A tryptophan on a helix of the target, a VapC family toxin from a bacterial type II toxin-antitoxin system, marked a site that extended over neighbouring strands to the C-terminal loop. All structures and outcomes described here were computed, and none was tested experimentally.

The target sequence was: MCSPDAYLSAVTLGEIQAGIELTREQDPGKAEEIEAWLELVAGAYNVLPMDAATFRAWARLMHRKSDTLYEDAMIAATAKVHGLTVATRKVSDFNAIGLEVFNPFAPA

The starting minibinder, of 70 residues, was: GRDVRLLGPAVLSLDPEAPRVAFPEELDRAAERALRERAAVAFDADGARYFVIPTRSGRDFVVVRHPLPQ

Binder Val64 and His66 lay against that tryptophan, Trp37, while binder residues 11 to 13 paired with target strands. Each design changed the incumbent, the best binder so far, and its changes were kept only if predicted binding improved.

The Leu14Arg/His66Arg design was expected to bind more strongly than the start, and became the incumbent. Loop residue 14 exchanged packing against target Leu84 for a salt bridge to Asp5 and a hydrogen bond and packing with Tyr7. Strand residue 66 stayed on target Trp37. The new polar contacts offered a plausible explanation, although this design could not separate the changes.

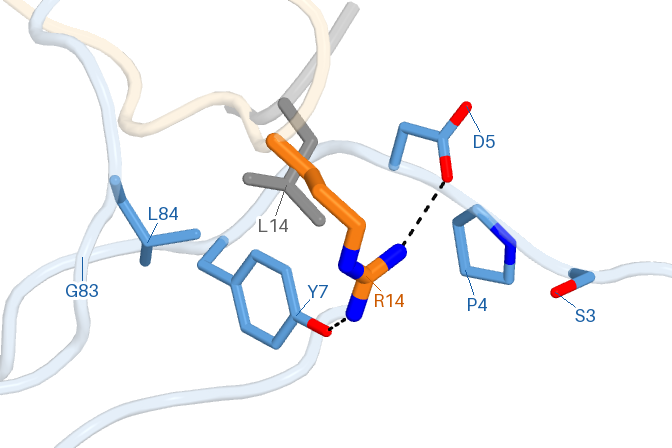
Leu14Arg near target Asp5, Tyr7 and Leu84, with the old side chain gray, the new orange and target residues blue. In every panel, a dashed line is a polar contact in that particular model; the text follows the consensus of the predictions, so the two can differ.

The Pro19Trp form gripped the target more tightly in the model and was carried forward. Proline had only grazed target Pro104, whereas the large indole reached from its loop to target Ala6 and Tyr45. Binder Val11, Ser13 and Pro16 also gained contacts, so the benefit may have involved a wider resettling.

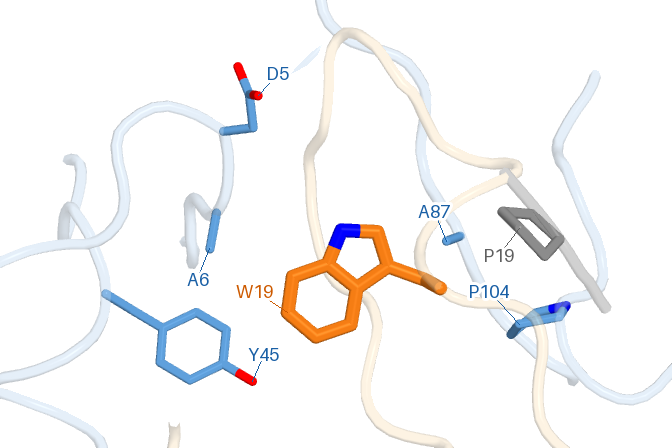
Pro19Trp near target Ala6, Tyr45 and Pro104, with the old binder superposed on the new pose.

Arg20Lys/Pro54Ile was predicted to be detrimental to binding. Lysine kept the loop's contact with target Phe102 but lost Ala108 and the hydrogen bonds to the Ala106 and Pro107 backbone, which arginine's branched head may span more easily. Strand residue 54 remained peripheral.

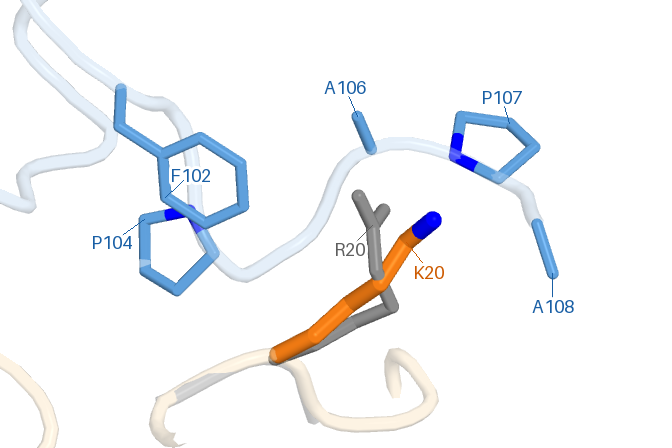
Arg20Lys beside target Phe102, Ala106, Pro107 and Ala108.

Binding was modelled for Arg38Trp, which hurt it greatly. This previously marginal loop position now rested on target Leu22, but binder Val4 and Arg49 lost target Leu40 and Trp37, respectively. The added bulk may have disturbed packing elsewhere.

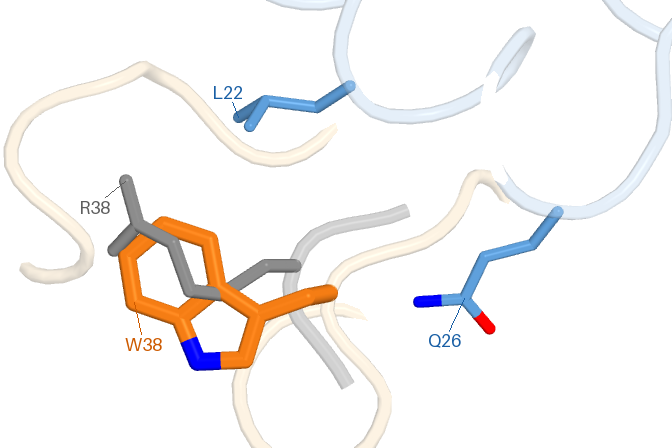
Arg38Trp beside target Leu22 and Gln26.

The computed effect of Ala40Val/Arg56His was a large reduction in binding. Valine added packing against target Lys30 and Ile34, but its loop backbone lost hydrogen bonds to target Thr23 and Lys30. Histidine, in another loop, gave up a salt bridge to target Glu71. Either loss could have mattered.

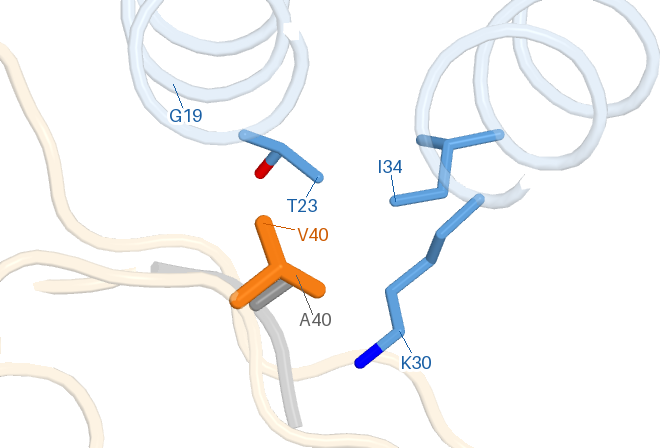
Ala40Val among target Thr23, Lys30 and Ile34.

For Pro16Leu, binding was expected to be weaker than the incumbent's. Both residues lay against target Thr85 and Phe102, so the contacts gave no explanation; proline's rigidity may have supported the binder loop.

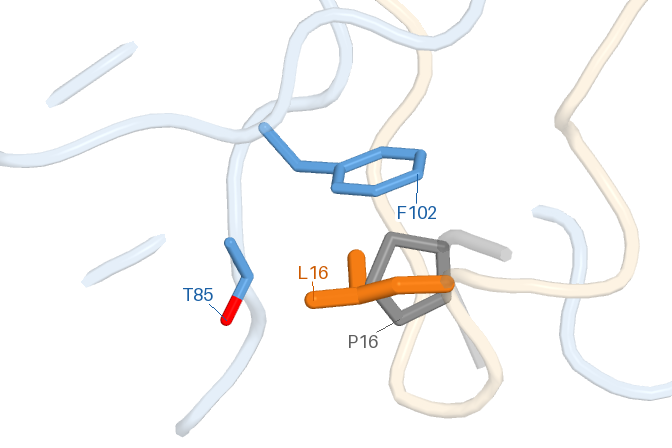
Pro16Leu beside target Thr85 and Phe102.

The Arg14Leu form held the target less tightly in the prediction. Leucine retained target Leu84 but lost the hydrogen bond and packing with Tyr7. This reversion isolated position 14 and suggested that hydrophobic contact alone could not replace arginine's polar reach.

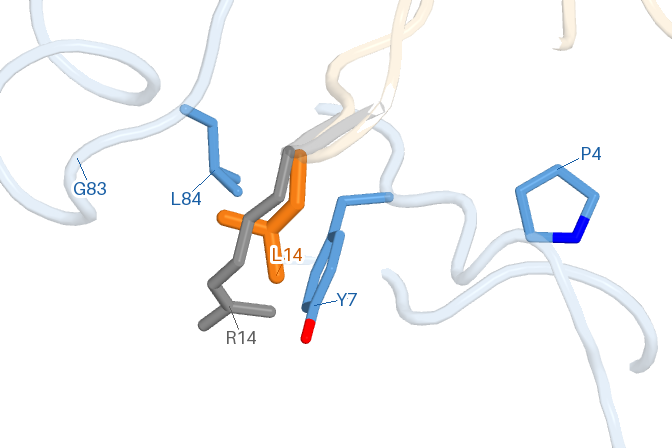
Arg14Leu beside target Tyr7 and Leu84.

Ala39His/Arg66Tyr was predicted to impair binding. The loop histidine met target Gln26, and tyrosine hydrogen-bonded to target Glu33 while remaining on Trp37. These gains may have been outweighed nearby, where binder Val4 shifted from target Leu40 and Val41 to Trp37, and binder Arg49 left that ring.

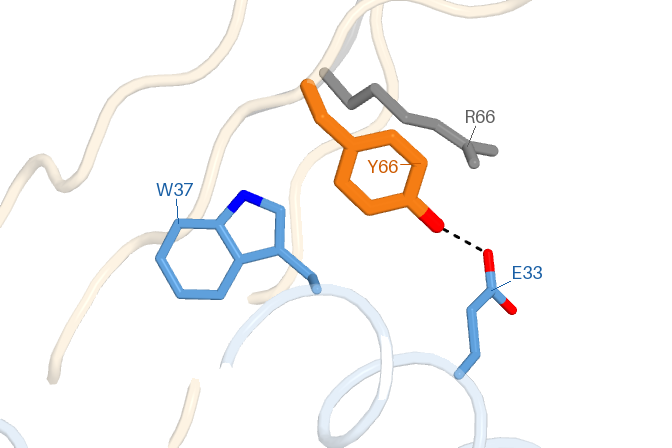
Arg66Tyr beside target Glu33 and Trp37.

When Ala40Lys was evaluated, it hurt predicted binding. Alanine had nestled against target Thr23, with its backbone hydrogen-bonded to Thr23 and Lys30, whereas lysine made no lasting contact. A long, positive side chain probably fitted poorly so near target Lys30.

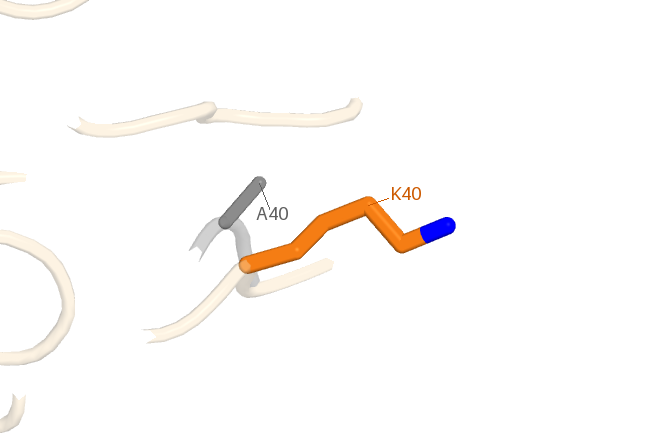
Ala40Lys, with the old binder superposed on the new pose and no target residue close enough to draw.

The modelled effect of Ser13Ala/Glu17Ile was reduced engagement. Alanine preserved strand pairing with target Thr85 but, lacking a hydroxyl, lost the hydrogen bond to the target Asp5 backbone. Loop residue 17 stayed on target Phe102, while binder Arg20 lost its packing there. Neither change could be blamed alone.

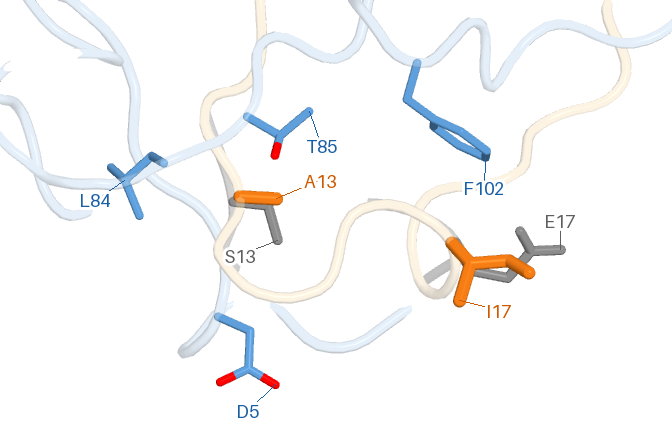
Ser13Ala/Glu17Ile near target Asp5, Thr85 and Phe102.

For Arg14Glu, the expectation was weaker binding. Glutamate lost the hydrogen bond to target Tyr7 and scarcely reached that ring or Leu84. Its shorter side chain, and a negative charge near target Asp5, were plausible causes.

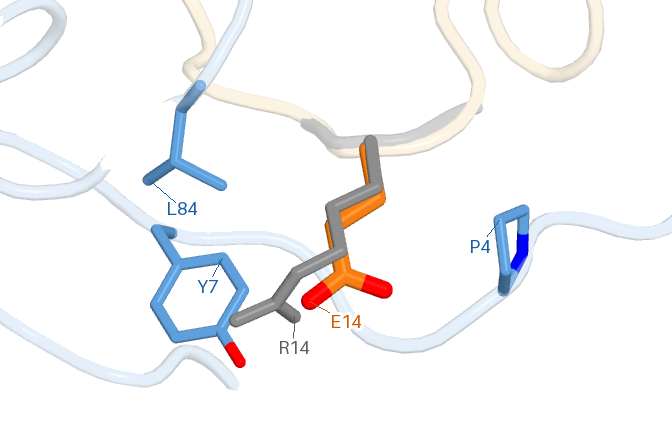
Arg14Glu near target Pro4, Tyr7 and Leu84.

The Pro16Trp/Arg20Phe form was predicted to grip far less tightly. The original loop residues had both touched target Phe102, and arginine had also donated hydrogen bonds that phenylalanine cannot make. The variant could not be placed reliably, so its contacts were unknown.

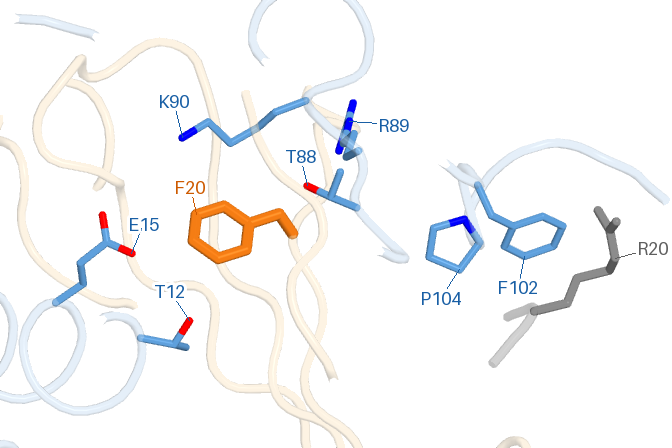
Arg20Phe near target Arg89, Phe102 and Pro104, with the variant superposed on the earlier pose.

Arg2Lys/Leu12Lys was computed to be unfavourable for binding. Loop position 2 had no stable contact in either form. Leu12, however, had sat among target Tyr7, Thr78, Ala79, Leu84 and Val86, a largely nonpolar pocket. Lysine left it, and its backbone paired with target Thr85 instead of Tyr7, suggesting that the strand slipped to avoid burying a charge.

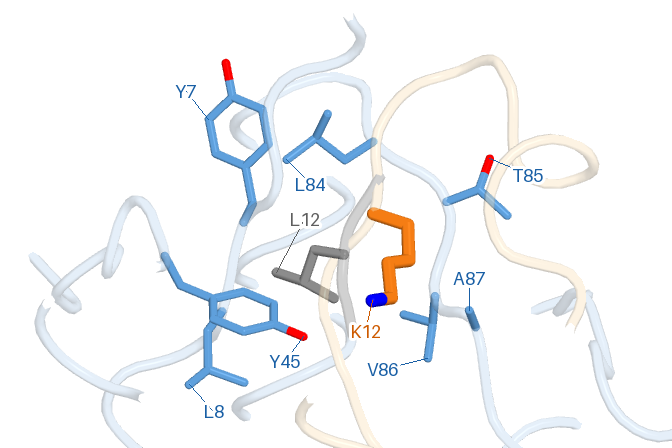
Leu12Lys near target Tyr7, Leu84, Thr85 and Ala87.

Binding was modelled for Trp19Leu/Arg20Ile, which hurt it severely. The changes removed both the indole lying on target Ala6 and Tyr45 and the arginine bonded to the target's C-terminal backbone. No dependable pose emerged to show which mattered.

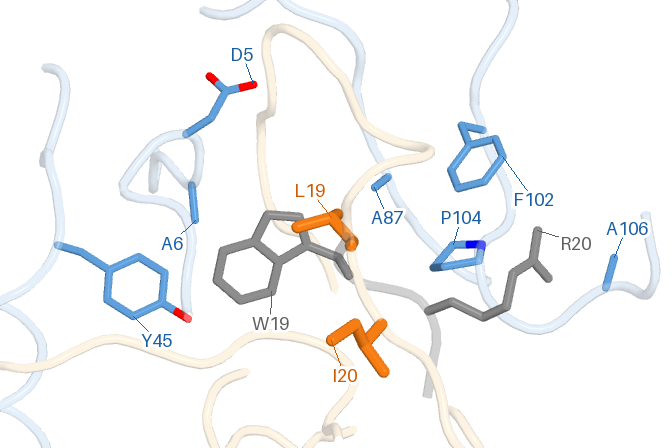
Trp19Leu/Arg20Ile with target Ala6, Tyr45, Phe102 and Ala106.

The predicted effect of Trp19Leu/Val64Leu was a large improvement, and this design became the incumbent. Leu19 gave up target Ala6 and Tyr45 and only brushed Ala87 and Pro104. Strand residue 64 remained on target Trp37, now joined by binder Val4, while binder Thr55 met target Glu15. The longer leucine at 64 may have fitted the indole better, though neither change was tested alone. Tryptophan at 19 was evidently dispensable here, which cast suspicion on Arg20Ile in the preceding design.

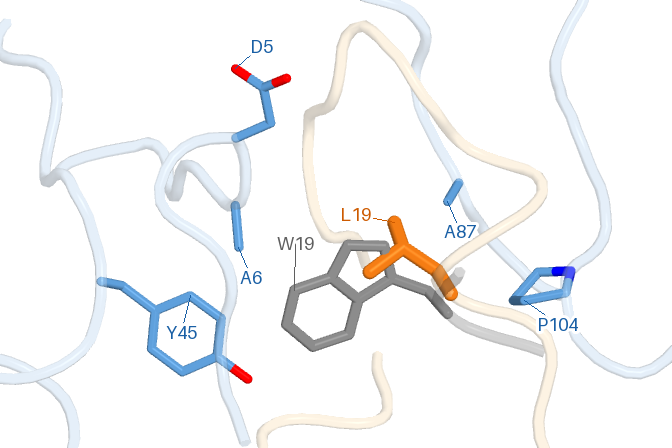
Trp19Leu near target Ala6, Tyr45, Ala87 and Pro104.

For Arg14Asn/Ala40Gly, binding was expected to fall below the new incumbent's. Asparagine, short and neutral, lost the salt bridge to target Asp5 and the hydrogen bond to Tyr7. Glycine kept its backbone hydrogen bonds but lacked the methyl group that had rested on target Thr23.

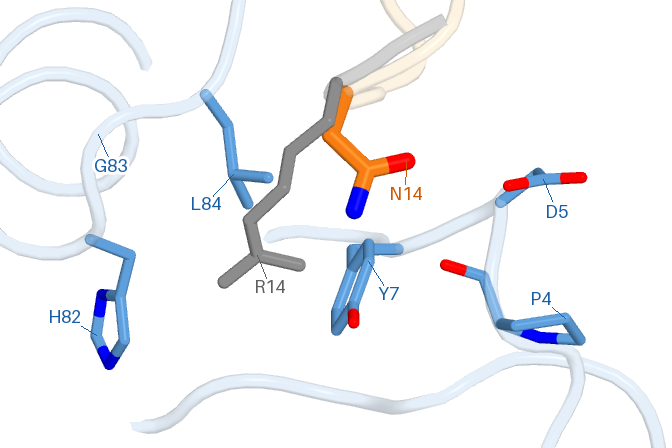
Arg14Asn near target Asp5, Tyr7 and Leu84.

The Leu6Gly/Glu17Arg form held the target far more loosely in the model. Strand residue 6 lost its packing with target Leu8 and Tyr45 and its backbone hydrogen bond to the latter, and binder Val4 came away from target Trp37, Leu40 and Val41. Residue 17 stayed on target Phe102, so release of the binder's N-terminal segment seemed the likelier cause.

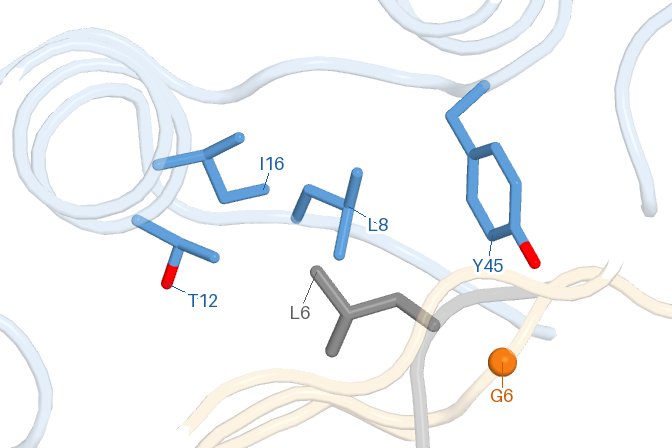
Leu6Gly near target Leu8, Ile16 and Tyr45.

Ala39Thr/Thr55Tyr was expected to be detrimental relative to the incumbent. Threonine gained contact with target Gln26, and tyrosine, also in a loop, stayed on target Glu15. Target Arg89 gained packing with binder Phe61 but lost its salt bridge to binder Asp28, possibly a poor exchange.

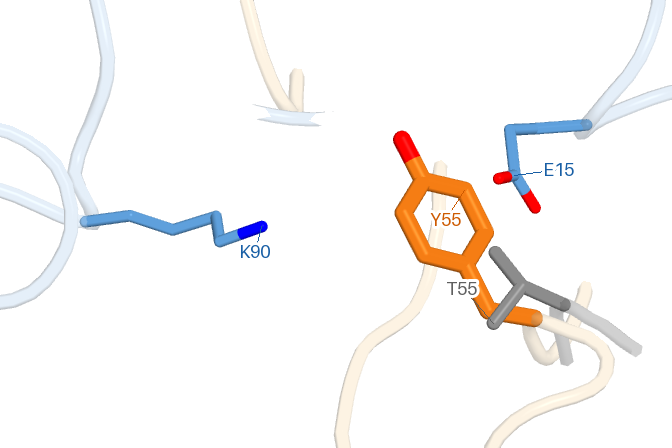
Thr55Tyr beside target Glu15 and Lys90.

Binding was computed for Pro16Ser, which weakened it. Serine kept target Phe102 but lost Thr85. As leucine had also fared worse while keeping both, the constraint of the proline ring was the more consistent explanation.

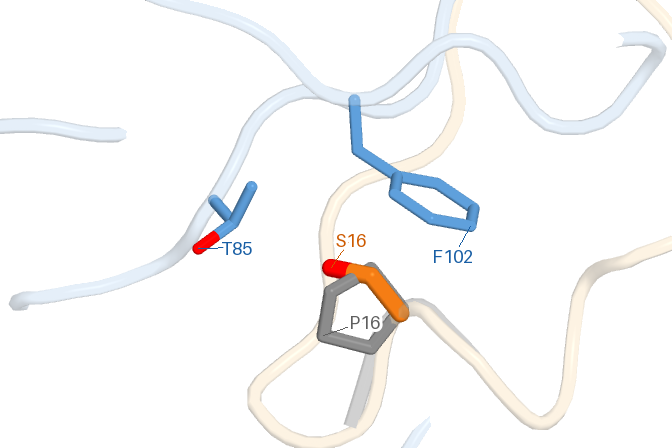
Pro16Ser beside target Thr85 and Phe102.

The best design overall carried Leu14Arg/Pro19Leu/Val64Leu/His66Arg. Its interface was modelled with confidence, and it was predicted to bind far better than the start.

Its sequence was: GRDVRLLGPAVLSRDPEALRVAFPEELDRAAERALRERAAVAFDADGARYFVIPTRSGRDFVVLRRPLPQ

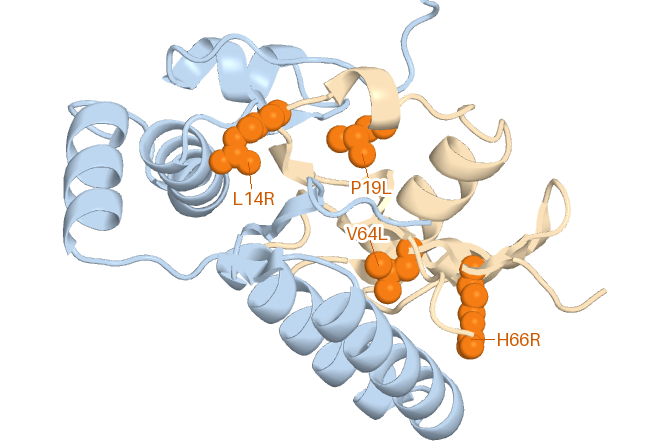
The final complex, with the target pale blue, the binder pale orange and side chains differing from the start as orange spheres.

Taken together, the predictions favoured a binder strand paired with target Tyr7, Thr85 and Ala87, with hydrophobic Leu12 in the adjoining pocket and the long, positive Arg14 reaching target Asp5 and Tyr7. Near target Phe102, they preferred a rigid proline at binder position 16 and, judging from paired changes, arginine at 20. Along the target helices, they favoured a small alanine at 40 and aliphatic packing, with binder Val4 and Leu64 on target Trp37 and binder Leu6 on target Leu8 and Tyr45. Binder Leu19, Leu64 and Arg66 were supported only in combination. The predictions argued against charge at binder position 12, shorter or acidic residues at 14, tryptophan at 38, larger residues at 40, and new packing gained at the expense of established hydrogen bonds or salt bridges.